The binding site on the stress responsive A/B barrel domain from Ferrithrix thermotolerans posed a mixed chemical problem. Along a helix, a loop and a strand, a binder had to accommodate acidic and basic side chains, nonpolar patches and exposed backbone groups. All structures and binding effects described here were predicted computationally, and none was measured.

Target sequence: MEAPHGGCNDLPDIEPTEKGWAVITHCALFSFQDGTSEEDVRRLSDALSHLPDLIPEIKGFRHGTGANLPTTTSDYGVVVEFESLDDYKIYASHPEHLKAIEQYLKPILKERSAIQFEH

Starting nanobody sequence: EVQLVESGGGLVQAGGSLGLSCSASGLISSNNRMGWYRQAPGKQREFVARIRYDGSTKYADTVKGRFTISRDNAKNTVYLQMNSLKPEDTAVYYCSSYSPDVGRYWGQGTLVTVSS

Residues were numbered sequentially along each chain, without an antibody numbering scheme. Every swap was made in the nanobody, and each candidate was compared with the working design, the best one up to that point.

## Candidate 1

R33Y in CDR1, K58Y in CDR2 and P100F in CDR3 gave far lower predicted affinity, and no reliable pose emerged. R33 had formed a salt bridge with target D53 and a hydrogen bond to the backbone of target S49. Tyrosine lacks the charge for that bridge, a plausible cause, although the other swaps may have contributed.

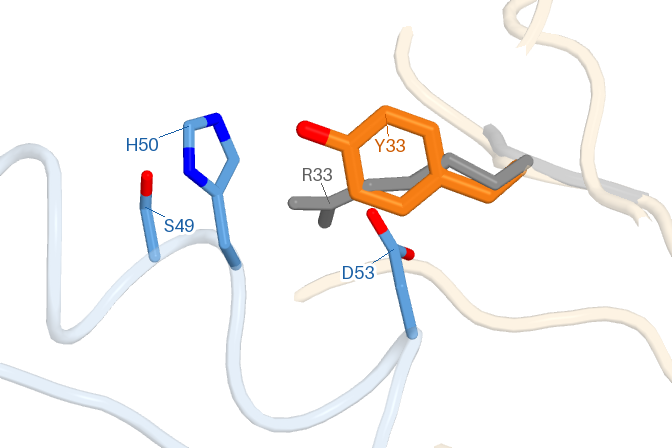
R33Y laid onto the earlier pose near target S49, H50 and D53, with the old side chain gray, the new one orange and target residues blue. Here and below, any dashes link polar atoms that lie close in one sampled model; the text goes by what most predictions agree on, which may be fewer bonds.

## Candidate 2

Predicted affinity rose with M34L in CDR1 plus Y98F and P100E in CDR3, and this became the working design. F98 still packed against target P52 but, lacking the hydroxyl, gave up the hydrogen bond to the backbone of target F61. E100 only grazed target F61, R62 and H63, position 34 made no steady contact, and binder R33 gained packing on target D53. Glutamate may have suited the nearby positive charge of target R62, but no swap could be credited alone.

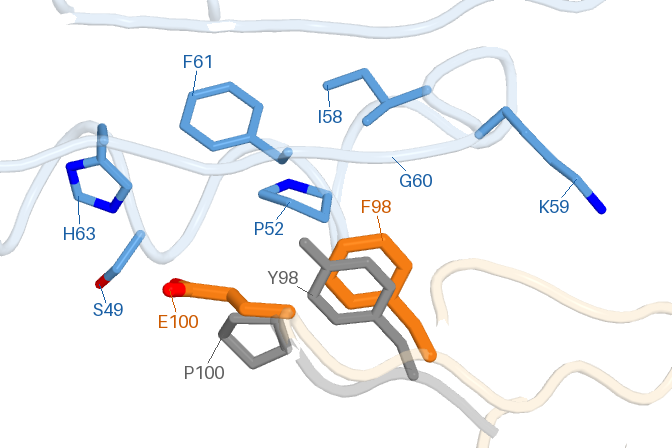
Y98F and P100E beside target P52 and the stretch from I58 to F61, with S49 and H63.

## Candidate 3

R50K in CDR2, combined with F98L, lowered predicted affinity sharply and left the binding mode uncertain. R50 had packed against target D53 and formed a salt bridge with it. Lysine kept the charge but not the broad guanidinium group, while leucine removed the ring that had rested on target P52. Either loss could have mattered.

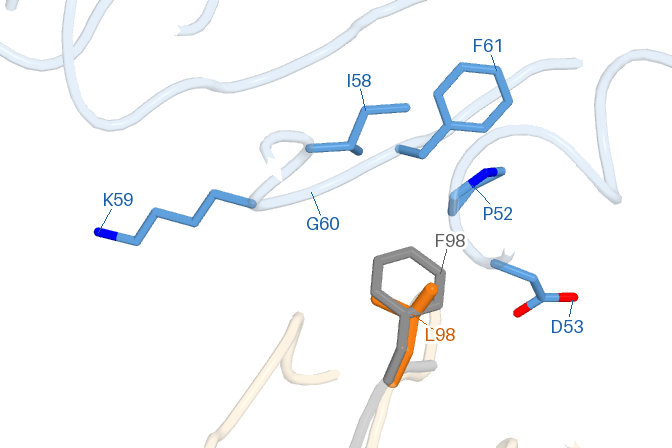
F98L near target P52, D53 and I58 through F61.

## Candidate 4

With R52L in CDR2 and R104M in CDR3, predicted affinity was much lower and the complex could not be modelled with confidence. Binder R52 had only brushed target H50, whereas R104 had hydrogen-bonded to the backbone of target P52, P56, I58 and K59. Methionine cannot replace arginine's side-chain donors, making R104M the likelier cause.

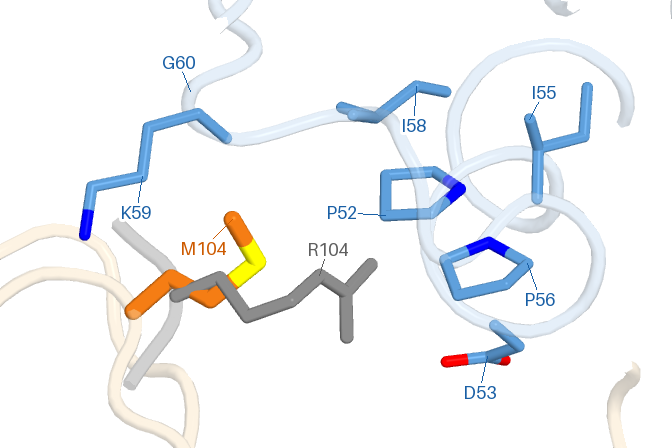
R104M laid onto the earlier pose among target P52, D53, I55, P56 and I58 through G60.

## Candidate 5

R33T, K58F and F98M produced a large drop in predicted affinity, with no dependable pose. Threonine, short and neutral, was unlikely to replace R33 against target S49 and D53. Binder contacts with target L54 at position 58 and target P52 at position 98 were also at stake, so the cause remained unresolved.

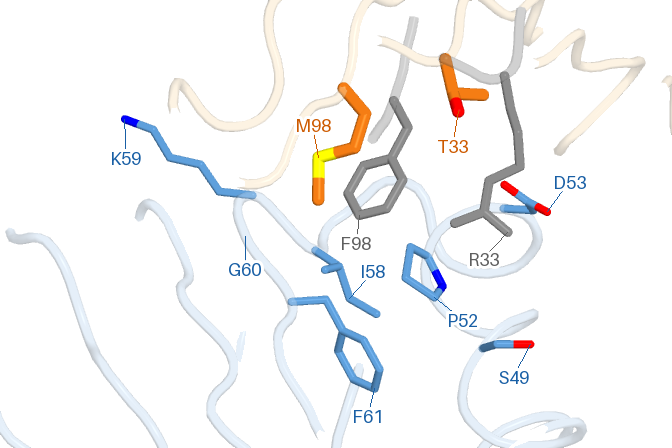
F98M and R33T near target S49, P52, D53 and I58 through F61.

## Candidate 6

Pairing R33N with G103D in CDR3 left predicted affinity far lower and the pose undefined. Asparagine can donate hydrogen bonds, but lacks the reach and charge that R33 had brought to target D53. G103 had lain lightly against target K59, and a side chain there may also have disturbed the binder's loop.

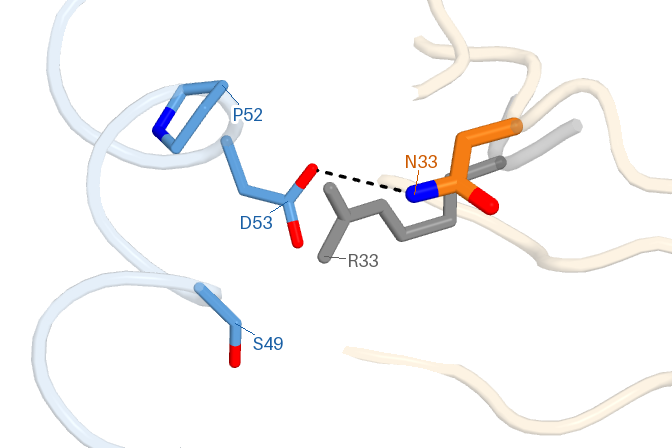
R33N beside target S49, P52 and D53.

## Candidate 7

Predicted affinity fell steeply for F98H and D101W, both in CDR3, and no convincing complex formed. Histidine offered a more polar ring in place of the one on target P52. D101 had made a backbone hydrogen bond with target R62, and tryptophan replaced its negative charge with bulk. Both changes may have suited this surface poorly.

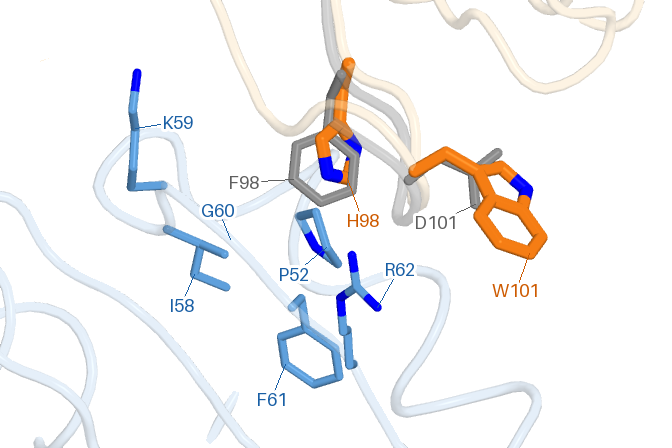
D101W and F98H laid onto the earlier pose near target P52 and I58 through R62.

## Candidate 8

R50K with D101E gave lower predicted affinity. K50 kept the packing and salt bridge with target D53 and added a hydrogen bond to target H50, while E101 lost the backbone hydrogen bond with target R62. Both charges were conserved, so geometry may have been responsible. The surviving pose suggested that F98L had contributed to candidate 3's larger decline.

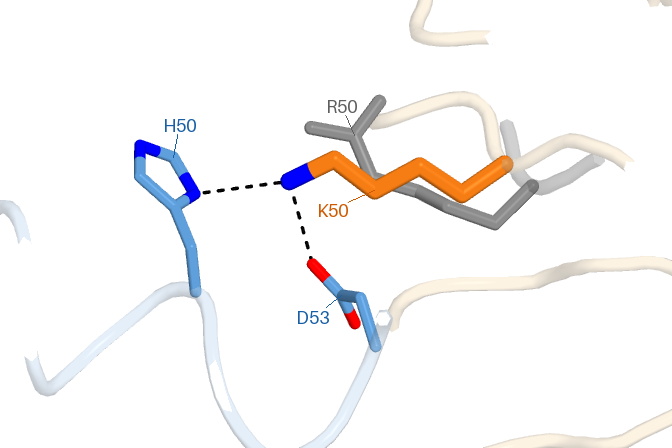
R50K beside target H50 and D53.

## Candidate 9

N32A in CDR1 and K58L gave higher predicted affinity, and both were carried into the working design. Position 32 had no steady target contact before or after. Binder K58 had packed on target L54, whereas L58 only skimmed target D53 and L54, and R33 lost its packing on target D53. The contacts did not explain the gain.

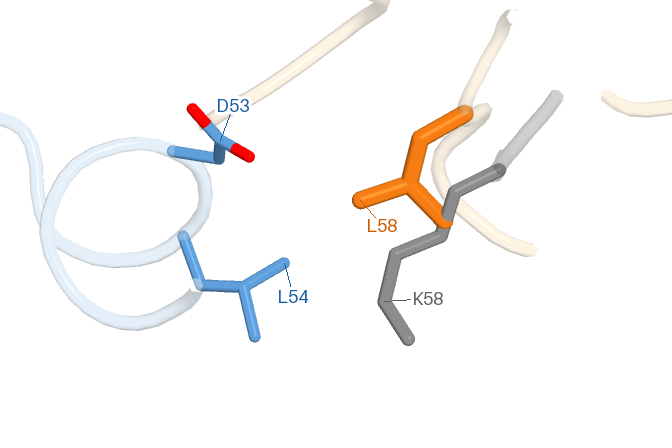
K58L near target D53 and L54.

## Candidate 10

For R33K, F98I and G103L, predicted affinity was markedly lower. K33 retained the bonds to target S49 and D53, and L103 packed on target G20 and K59. However, F98 had by then covered target P52, G60 and F61, whereas I98 merely grazed target P52, I58 and K59. Framework Q44 also lost its packing on target I90. The branched isoleucine may have been a poor substitute for a flat ring.

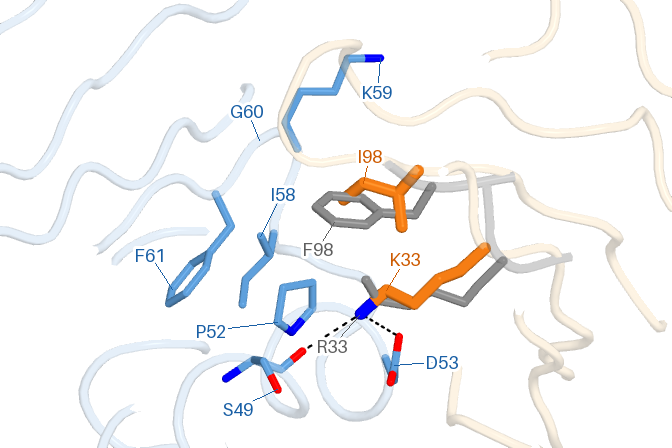
F98I and R33K near target S49, P52, D53 and I58 through F61.

## Candidate 11

The CDR3 swaps R104D and Y105D greatly lowered predicted affinity, leaving no trustworthy pose. R104's hydrogen bonds in the working design also reached the backbone of target I55, and Y105 had packed on target K19. Aspartate at 104 would face backbone carbonyl oxygens with a negative charge and no donor, probably an unfavorable match.

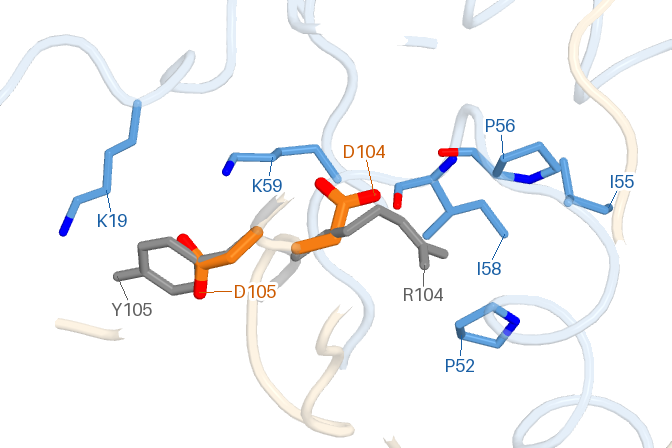
R104D and Y105D laid onto the earlier pose near target K19, P52, I55, P56, I58 and K59.

## Candidate 12

Predicted affinity was far lower with R50Y and G103D. Y50 hydrogen-bonded to target H50 and D53 and packed on the latter, but the salt bridge was gone. D103 gained a salt bridge with target R62 while approaching the like charge of target E81, and binder R104 lost its bond to the backbone of target I55. The new polar contacts apparently did not offset these costs.

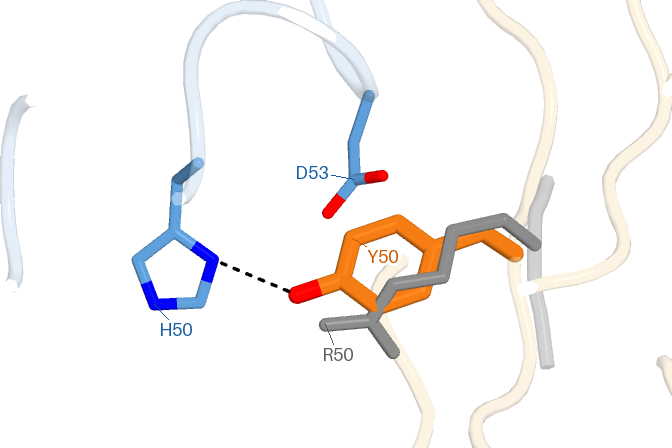
R50Y beside target H50 and D53.

## Candidate 13

F98L together with R104K brought a steep fall in predicted affinity and an unresolved pose. Leucine removed the ring lying across target P52, G60 and F61. Lysine preserved the charge at 104, but its compact amino group probably could not span the target carbonyls that arginine had reached. The two effects were not separated.

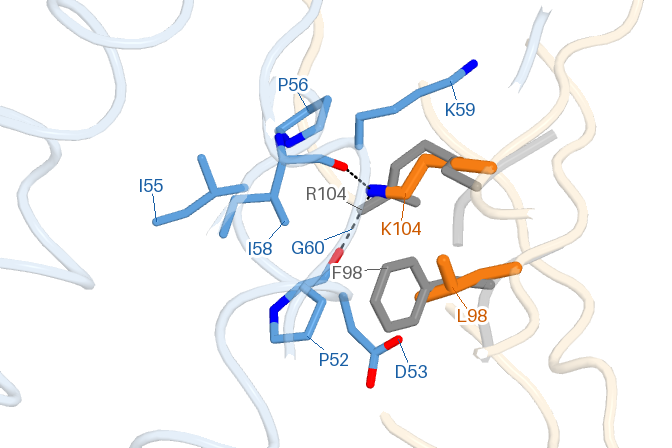
R104K and F98L among target P52, D53, I55, P56 and I58 through G60.

## Candidate 14

R52K and Y53S in CDR2, with D101E, left predicted affinity essentially unchanged, and the working design was retained. Binder position 52 lost its faint contact with target H50, and binder position 53 stayed clear of the target. E101 again lost the backbone hydrogen bond with target R62. Its apparent tolerance here pointed toward R50K as the cost in candidate 8, although the accompanying swaps differed.

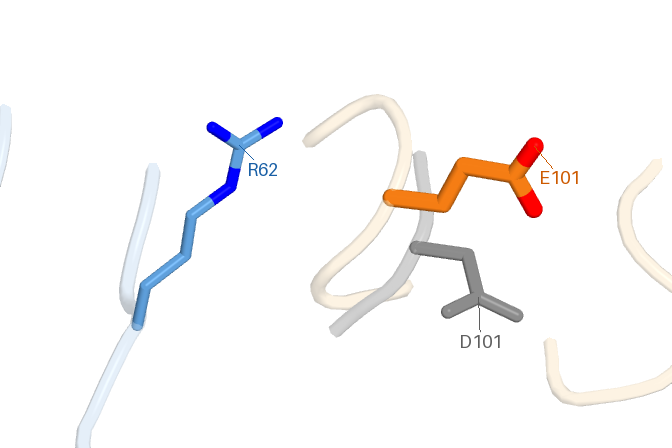
D101E beside target R62.

## Candidate 15

The CDR3 combination F98W, E100M and R104E had much lower predicted affinity and could not be placed reliably. Glutamate reversed the charge facing the target's backbone carbonyls, perhaps the main penalty. The larger ring may also have crowded target P52, and methionine replaced E100, which had made a backbone hydrogen bond with target R62.

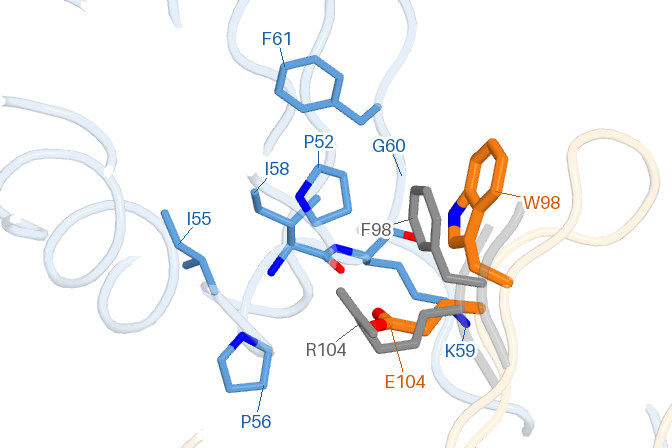
F98W and R104E laid onto the earlier pose near target P52, I55, P56 and I58 through F61.

## Candidate 16

D101P and G103F lowered predicted affinity substantially. P101 packed on target R62, and F103 and F98 gained packing on target K59 and I58, respectively. However, positions 100 and 101 lost their backbone hydrogen bonds with target R62, and R104 lost its bond to target I55. Adding a rigid proline and removing a flexible glycine may have distorted CDR3.

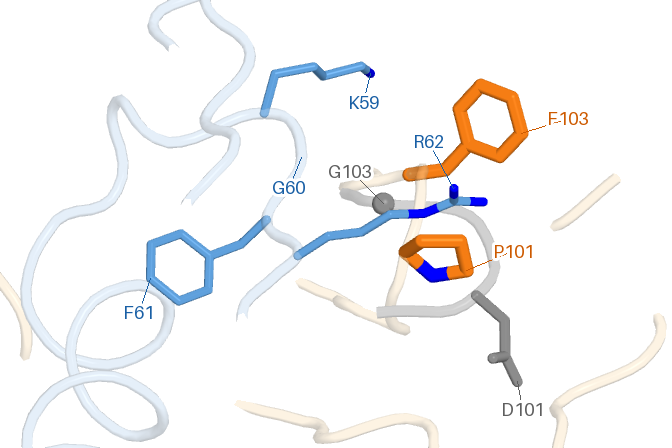
G103F and D101P beside target K59 through R62.

## What the predictions favored

Candidate 9 was the best design overall. It carried N32A, M34L, K58L, Y98F and P100E, with a confidently modelled interface and far higher predicted affinity than the starting nanobody.

Final sequence: EVQLVESGGGLVQAGGSLGLSCSASGLISSNARLGWYRQAPGKQREFVARIRYDGSTLYADTVKGRFTISRDNAKNTVYLQMNSLKPEDTAVYYCSSFSEDVGRYWGQGTLVTVSS

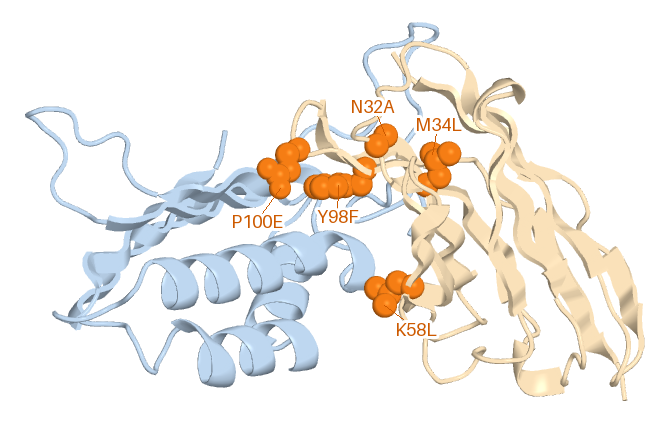
The final complex, with the target pale blue, the binder pale orange and side chains that differ from the start as orange spheres.

The predictions favored arginine at binder positions 33 and 50, pairing with target D53, and at 104, donating hydrogen bonds to the target backbone from P52 to K59. They favored phenylalanine at 98 across target P52, G60 and F61, acidic residues at 100 and 101 near target R62, and glycine at 103. Binder framework residues Y37, R45 and W106 packed on target P56, and F47 on target D53 and L54, but these were never varied.

Because swaps always came in groups, these preferences remained inferences. The changes to avoid were replacing the key arginines, even with lysine, exchanging F98 for aliphatic, polar or larger side chains, and adding bulk or charge at 103. Predicted gains came with modest swaps that preserved the central salt bridges, arginine hydrogen bonds and aromatic packing.